The target is a DUF1798 domain-containing protein.

Target sequence: MKNEALIQSSEKLMQYNNEANVKKRELTEYDFYKDMKPFVDMVDEELKKWKELAYKWIKEEKPKYIHVQQIDQVYDNLQTNVLQCFVNKGKGKRFFETHQAISYTLQNIVEQCK

Starting antibody Fv, with each chain numbered sequentially: VH: QVQLQESGPGLVKPSETLSLTCTVSGFSVIKYYLHWVRQAPGKGLEWLGVIYNAEIAFYNTPFTSRLTISVDTSKNQFSLKLSSVTAADTAVYYCARDSVVGGDHWGQGTLVTVSS VL: EIVLTQSPDFQSVTPKEKVTITCRASQSVSNKLHWYQQKPDQSPKLLIKHANTLESGIPSRFSGSGSGTDFTLTINSLEAEDAATYYCQQEYSSPPTFGQGTKLEIK

Modelled complex:
């Protein structure tokens, strides 16, 4: 399908965003090398791939409702939330608001790529 | 041209705070895992801690009460403060960066002597 | 914490010979095992990452093998410049730890 790579990458990021939300709510103590670094590195790798795909999509198909600034916001905000899910467990109004904003933008990208 | 350079006093008195700065170039201190490692004269390597994205730091257990690692993004630097030092803290101190694929860049090291 | 025990502690080696250094971990570290070379008065230099991946710019006479608890660094056809101390390091779990070192001399 058209834009299949971007759709799949966006859905993977939605999964990671949800995983970060779960980790933020848990009382589990996490190990930096066993838990945090593998998750952070995995999300960073997918974000780089996704950003390239999203920029190409915007340049080529010029969607009316998604702009480069929203791509950059998802990139930066998910990087931050993936880190923040390992600190200040169960607290952080900004974390949960950011989680919702990321979900909204990724969902819109998937819907516009159909 | 990735570079890391340690700087700070070479001599610190016992009970005082050891303070070092790592100045980096060729990369941003925000996007990499940044480590401090030390090596006592004639001894092996000892990991002290790591900081990522100026936000999250982890310290080796013996140092959790004495060690702070911090980032100054405006100067592209990260720093180490080790309080209540003794002669056992005499070592060469290295800053190092993990890449996406692992730790492959080290500073030249700076000797810090704790002398009473 | 995970203890890494290297063998031997010291070895005097003839140029052109093959050298094998071992590293045994007290528990599995998967492939999260790295090898460093350190010459006198220098910082450590990464040789091998993730057990067997040669770092860019490192001569092909260096190789690594193993997984889990038993790892080997091999230097095929030793050169005089390879006189150094070699360390294994795990970053499987906190804290990352180093082996005690293996000193190689040429003779």
């Amino acid at each position: 399908m058209k834009n299949e790579a971007l759709i799949q990458s966006s859905e993977k990021l939605m999964q990671y965003n949800n995983e970060a939300n779960v980790k933020k709510r848990e009382l589990t103590e996490y190990d930096f090398y066993k838990d945090m670094k593998p998750f952070v590195d995995m999300v960073d790798e997918e974000l780089k791939k996704w950003k390239e795909l999203a920029y190409k999509w915007i340049k080529e198909e010029k969607p009316k409702y998604i702009h480069v600034q929203q791509i950059d916001q998802v990139y930066d905000n998910l990087q931050t939330n993936v880190l923040q899910c390992f600190v200040n467990k169960g607290k952080g109004k900004r974390f949960f608001e950011t989680h919702q904003a990321i979900s909204y933008t990724l969902q819109n990208i998937v819907e516009q790529c159909k | 041209q990735v570079q890391l350079q340690e700087s700070g006093p070479g001599l610190v008195k016992p009970s005082e705070t050891l303070s070092l700065t790592c100045t980096v170039s060729g990369f941003s201190v925000i996007k990499y895992y940044l480590h401090w490692v030390r090596q006592a004269p004639g001894k092996g390597l000892e990991w002290l801690g790591v900081i990522y994205n100026a936000e999250i730091a982890f310290y080796n257990t013996p140092f959790t009460s004495r060690l702070t690692i911090s980032v100054d993004t405006s100067k592209n630097q990260f720093s180490l403060k080790l309080s209540s030092v003794t002669a056992a803290d005499t070592a060469v101190y290295y800053c190092a960066r993990d890449s996406v694929v692992g730790g492959d860049h080290w500073g030249q090291g700076t000797l810090v002597t704790v002398s009473s | 914490e995970i203890v890494l025990t290297q063998s031997p502690d010291f070895q005097s080696v003839t140029p052109k010979e093959k050298v094998t250094i071992t590293c045994r971990a007290s528990q599995s570290v998967s492939n999260k095992l790295h090898w460093y070379q350190q010459k006198p008065d220098q910082s450590p230099k990464l040789l091998i990452k993730h057990a067997n991946t040669l770092e860019s710019g490192i001569p092909s006479r260096f190789s690594g093998s193993g997984s889990g608890t038993d790892f080997t660094l091999t230097i095929n056809s030793l050169e005089a410049e390879d006189a150094a101390t070699y360390y294994c390091q795990q970053e499987y779990s906190s804290p990352p730890t180093f082996g005690q070192g293996t000193k190689l001399e040429i003779k």

All structures and binding effects described here, however plausible, were computed and not measured.

## Round 1: heavy 33 and 55, light 93

Phenylalanine went in place of heavy Tyr33, arginine in place of heavy Glu55 and threonine in place of light Ser93. The old residues had, respectively, hydrogen-bonded to target Asp41, hydrogen-bonded to target Gln84 and touched target Lys34. Predicted affinity fell, so the starting design remained the reference, the best design to that point. Threonine found a hydrogen bond to target Asp31, but the loss of the bonds to Asp41 and Gln84 probably outweighed it.

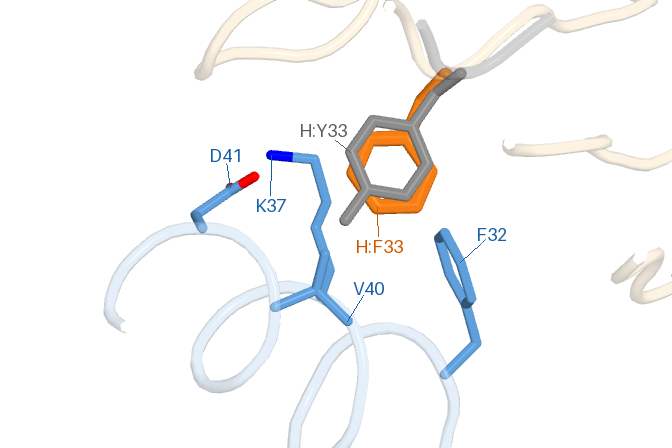
Phenylalanine (orange) in place of heavy Tyr33 (gray), with target Phe32, Lys37, Val40 and Asp41 in blue. The close-ups each come from a single predicted structure, whose polar contacts are dashed; a bond that most other predictions lack is treated as absent in the text.

## Round 2: heavy 52 and 56

Arginine was put in place of heavy Tyr52, which had touched target Val40 and Leu83 and hydrogen-bonded to Asp44. Valine replaced heavy Ile56, a neighbour of target Met36 and Leu83. Predicted affinity rose, and this design became the reference. Arginine formed a salt bridge with Asp44 while still lying against Leu83, and valine kept Met36. Heavy Lys31 also paired with target Asp76. Better charge matching is a likely reason, although neither substitution was tested alone.

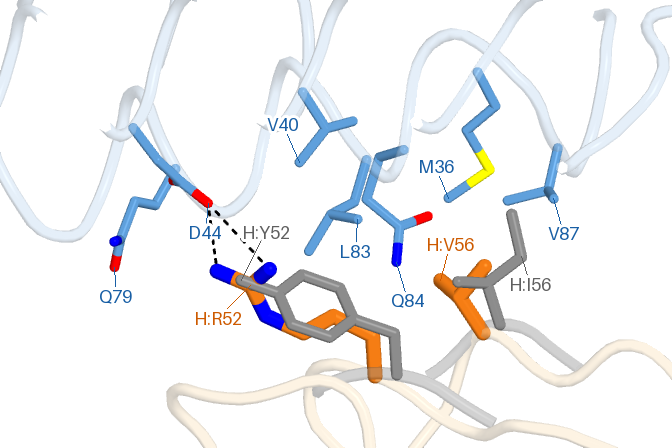
Arginine in place of heavy Tyr52 and valine in place of heavy Ile56, near target Met36, Asp44 and Leu83.

## Round 3: heavy 33 and 52

This round put phenylalanine in place of heavy Tyr33 and tryptophan in place of heavy Arg52, the partners of target Asp41 and Asp44. The design scored far below the reference. Both rings lay against target Phe32 and Leu83, but neither bonded to an aspartate, and light Ser94 lost its backbone hydrogen bond to target Asp31. Added hydrophobic contact apparently could not make up for the lost polar pairing.

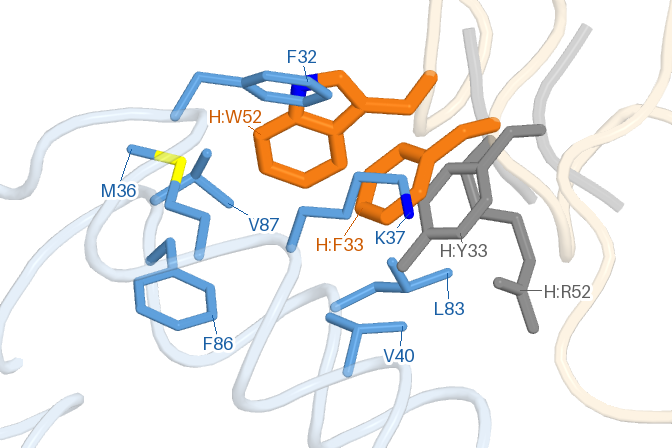
Phenylalanine in place of heavy Tyr33 and tryptophan in place of heavy Arg52, with target Phe32, Met36 and Leu83.

## Round 4: heavy 58, light 94

Tyrosine replaced heavy Phe58, which had rested on target Phe32 and Met36. Arginine replaced light Ser94, whose backbone and hydroxyl had hydrogen-bonded to target Asp31. Predicted affinity decreased. Tyrosine kept the same neighbours, while arginine held the backbone bond and lay against target Tyr33 without forming a salt bridge to Asp31. Losing the serine hydroxyl may have mattered, as may the loss of the bridge between heavy Lys31 and target Asp76.

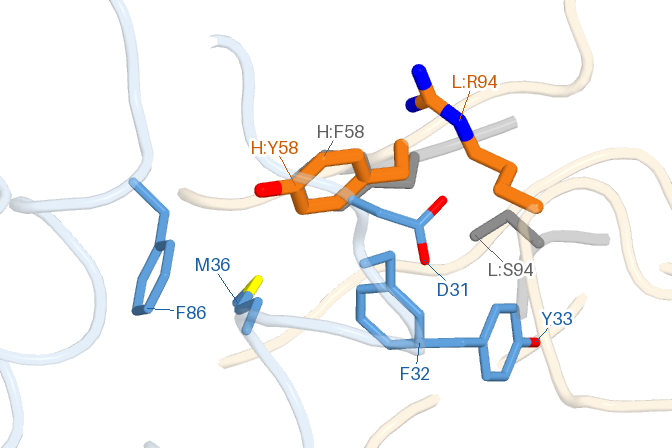
Tyrosine in place of heavy Phe58 and arginine in place of light Ser94, with target Asp31, Phe32, Tyr33 and Met36.

## Round 5: heavy 33, light 93

Leucine went in place of heavy Tyr33, the partner of target Asp41, and arginine in place of light Ser93, which by now only grazed target Asp31, Tyr33 and Lys34. The pair was predicted to weaken binding greatly. Leucine still touched target Phe32 and Lys37 but gave up Asp41, and arginine brought a positive charge close to Lys34. A missing hydrogen bond and charge repulsion could both have contributed.

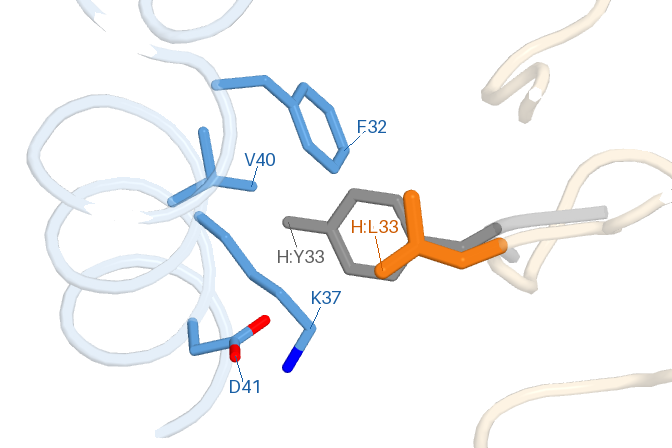
Leucine in place of heavy Tyr33, with target Phe32, Lys37, Val40 and Asp41.

## Round 6: heavy 55, light 93

Tyrosines replaced heavy Glu55, which had hydrogen-bonded to target Gln84, and light Ser93, which had brushed the target loop around Lys34. Predicted affinity was essentially unchanged, and the reference stood. Heavy Tyr55 found no steady partner, whereas light Tyr93 lay against target Asp31 and Lys34, and light Tyr92 gained a hydrogen bond to Lys34. Gains and losses may have cancelled, or neither position mattered much.

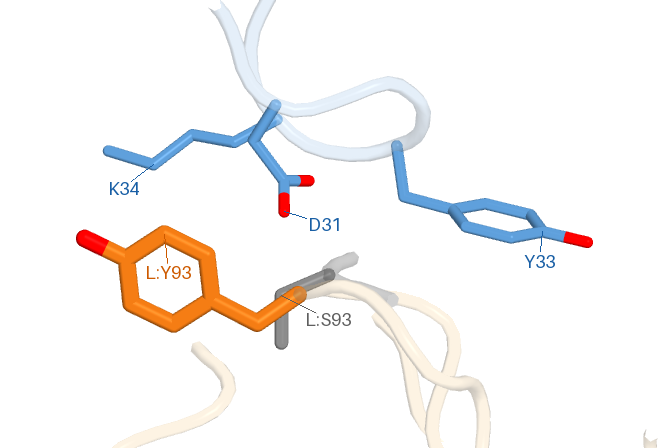
Tyrosine in place of light Ser93, beside target Asp31, Tyr33 and Lys34.

## Round 7: light 96

The only substitution was glycine in place of light Pro96, whose ring had pressed against target Tyr33. Predicted affinity increased, making this the new reference. Glycine itself hardly reached the target, but heavy Trp47 now hydrogen-bonded to target Tyr33, heavy His35 met target Phe32, and heavy Arg52 met target Met36. Removing the ring probably let the target's aromatic pair settle closer to the heavy chain. The gain came even though heavy Lys31 lost its salt bridge.

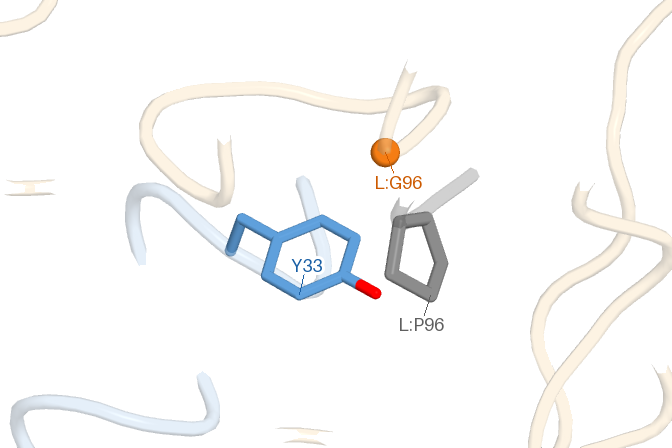
Glycine in place of light Pro96, beside target Tyr33.

## Round 8: light 92 and 96

Leucine was put in place of light Tyr92, which had leaned on target Lys34, and tryptophan in place of light Gly96, just within reach of target Tyr33. Predicted affinity fell steeply. Leucine made little contact. Tryptophan touched and hydrogen-bonded to target Tyr33, but heavy Trp47 lost that residue and heavy His35 lost target Phe32. The large ring seems to have filled the space that glycine had opened.

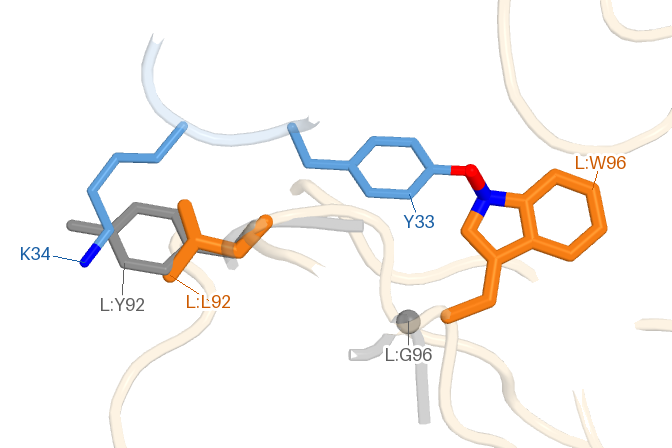
Leucine in place of light Tyr92 and tryptophan in place of light Gly96, with target Tyr33 and Lys34.

## Round 9: heavy 33 and 98

Asparagine replaced heavy Tyr33, which had spanned target Phe32, Lys37 and Asp41, and glutamate replaced heavy Asp98, which had formed a salt bridge with Lys37. The result scored below the reference. Glutamate preserved the bridge, but asparagine kept only Phe32. Though polar, it was presumably too short to reach Asp41.

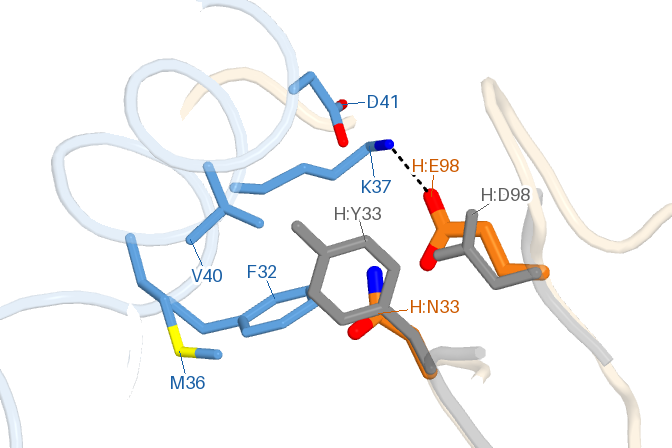
Asparagine in place of heavy Tyr33 and glutamate in place of heavy Asp98, with target Phe32, Lys37 and Asp41.

## Round 10: heavy 50 and 58

Isoleucine went in place of heavy Val50 and tryptophan in place of heavy Phe58. Both old residues had touched target Phe32, and Phe58 also target Met36. Predicted affinity decreased sharply. The new residues kept those neighbours, yet heavy His35 parted from Phe32, heavy Trp47 lost its hydrogen bond to target Tyr33, and heavy Tyr33 no longer lay against target Asp41. The extra bulk may have held the target away.

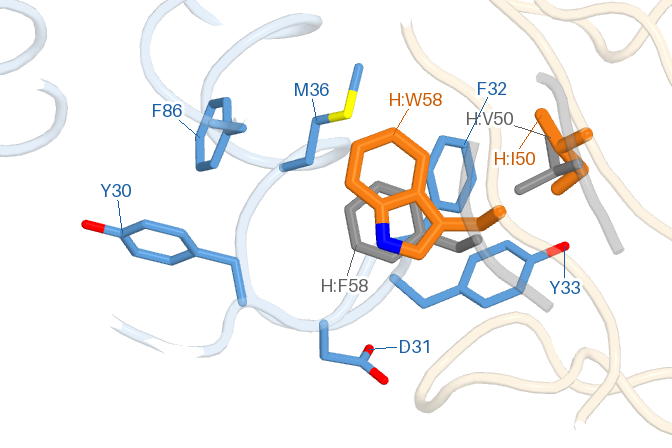
Isoleucine in place of heavy Val50 and tryptophan in place of heavy Phe58, with target Phe32, Tyr33 and Met36.

## Round 11: heavy 98, light 94

Tryptophan replaced heavy Asp98, the charged partner of target Lys37, and valine replaced light Ser94, the partner of target Asp31. Together they were predicted to weaken binding severely. Tryptophan made no lasting contact. Valine touched target Phe32 and Tyr33 but held Asp31 only through its backbone, and heavy His35 and Trp47 lost their hold on the aromatic pair. Leaving charged target residues without their side-chain partners was probably costly.

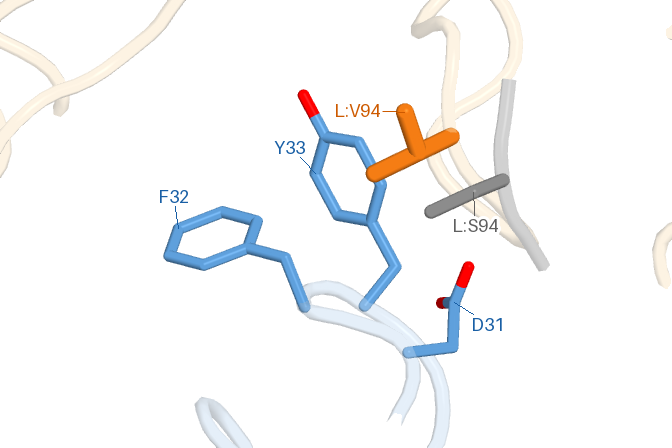
Valine in place of light Ser94, with target Asp31, Phe32 and Tyr33.

## Round 12: heavy 53, 55 and 100

The heavy chain received glycine in place of Asn53, aspartate in place of Glu55 and threonine in place of Val100. Asn53 had touched target Leu83, Glu55 had hydrogen-bonded to target Gln84, and the Val100 backbone to target Lys37. The design scored above the reference and succeeded it. Those bonds persisted, glycine only skimmed Leu83, and heavy Lys31 gained a hydrogen bond to target Gln79. A shift in the loops may have helped, but the contacts do not single out a substitution.

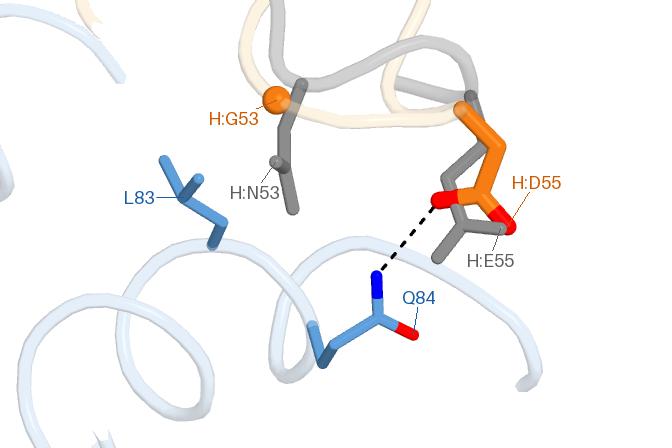
Glycine in place of heavy Asn53 and aspartate in place of heavy Glu55, with target Leu83 and Gln84.

## Round 13: light 94 and 96

Tyrosine was put in place of light Ser94, still bonded to target Asp31, and valine in place of light Gly96, still grazing target Tyr33. Predicted affinity fell by a wide margin. The new tyrosine lost even the backbone bond to Asp31. Valine touched target Tyr33 while heavy Trp47 lost it, and the salt bridge from heavy Asp98 to target Lys37 broke. Crowding of the target loop is a likely explanation.

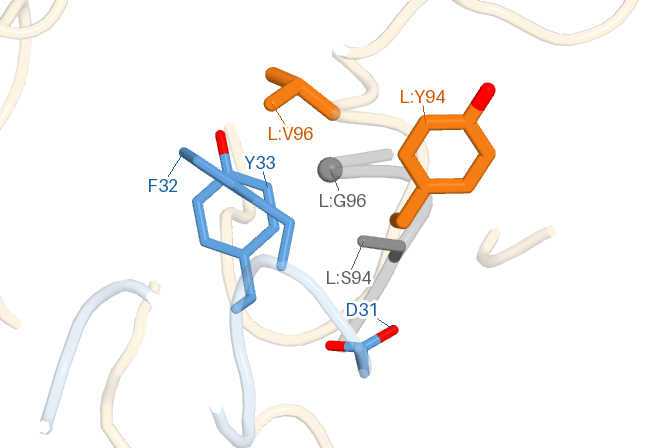
Tyrosine in place of light Ser94 and valine in place of light Gly96, with target Asp31, Phe32 and Tyr33.

## Round 14: heavy 58

Serine alone went in place of heavy Phe58, the ring against target Phe32 and Met36. The design scored about level with the reference, which was retained. Serine kept Phe32 but not Met36, and heavy Val56 gained Phe32 while losing target Val87. The ring thus appeared dispensable, perhaps because its neighbour compensated.

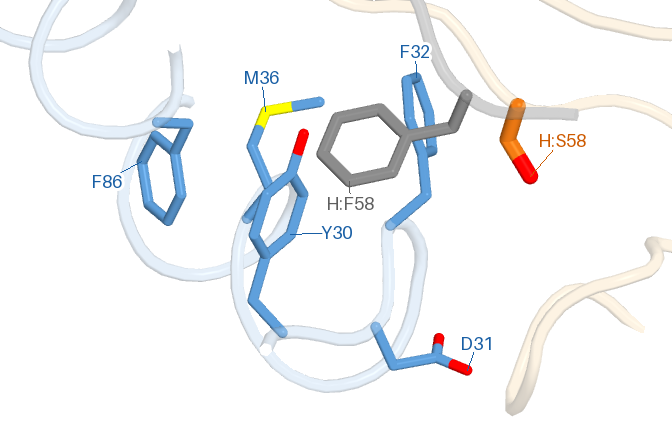
Serine in place of heavy Phe58, near target Phe32 and Met36.

## Round 15: heavy 52, 53 and 56

In the heavy chain, tryptophan replaced Arg52, asparagine replaced Gly53 and isoleucine replaced Val56. Arginine had paired with target Asp44, glycine had skimmed target Leu83, and valine had touched target Met36, Leu83 and Val87. Predicted affinity decreased greatly. Hydrophobic contacts survived, and tryptophan added target Val40, but the salt bridge disappeared, as did the bond from heavy Lys31 to target Gln79. As in round 3, an unpaired Asp44 is a plausible cause, though tryptophan was never tested alone.

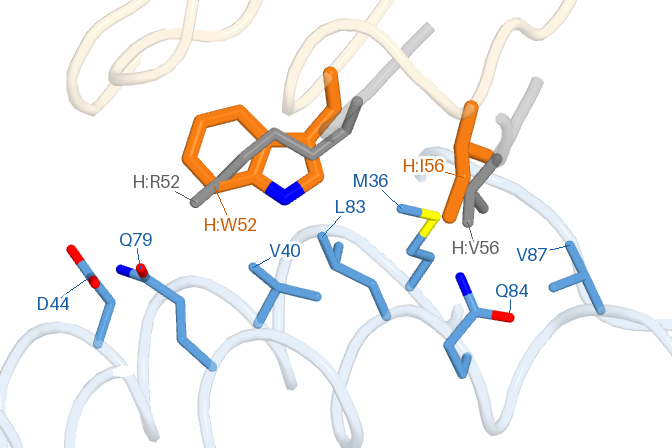
Tryptophan in place of heavy Arg52 and isoleucine in place of heavy Val56, with target Met36, Val40, Asp44 and Leu83.

## The final design

The best design was that of round 12, whose predicted affinity lay far above the start. It carried heavy Arg52, Gly53, Asp55, Val56 and Thr100, together with light Gly96.

Final sequences: VH: QVQLQESGPGLVKPSETLSLTCTVSGFSVIKYYLHWVRQAPGKGLEWLGVIRGADVAFYNTPFTSRLTISVDTSKNQFSLKLSSVTAADTAVYYCARDSTVGGDHWGQGTLVTVSS VL: EIVLTQSPDFQSVTPKEKVTITCRASQSVSNKLHWYQQKPDQSPKLLIKHANTLESGIPSRFSGSGSGTDFTLTINSLEAEDAATYYCQQEYSSPGTFGQGTKLEIK

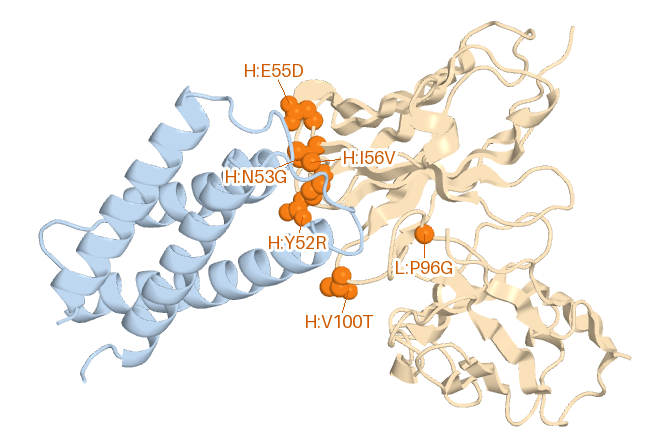
The final complex, with the target pale blue, the antibody pale orange and side chains that differ from the start as orange spheres.

## What the target wants

The predictions favored a polar partner for the target's charges at the heart of the site: arginine at heavy 52 for Asp44, tyrosine at heavy 33 for Asp41, an acidic residue at heavy 98 for Lys37, and serine at light 94 for Asp31. Every design that gave up one of these scored lower, although always with other substitutions present.

They also favored room for target Phe32 and Tyr33 to rest against heavy His35, Trp47 and Val50. Glycine at light 96 was the only improvement traced to a single substitution. Heavy 56 covered target Met36, Leu83 and Val87 with a small hydrophobic side chain, while heavy 58, and possibly heavy 55 and light 93, allowed some variation.

The predictions argued against added bulk at heavy 50 and 58 or light 94 and 96, against positive charge beside target Lys34, and against trading a central salt bridge or hydrogen bond for more hydrophobic contact.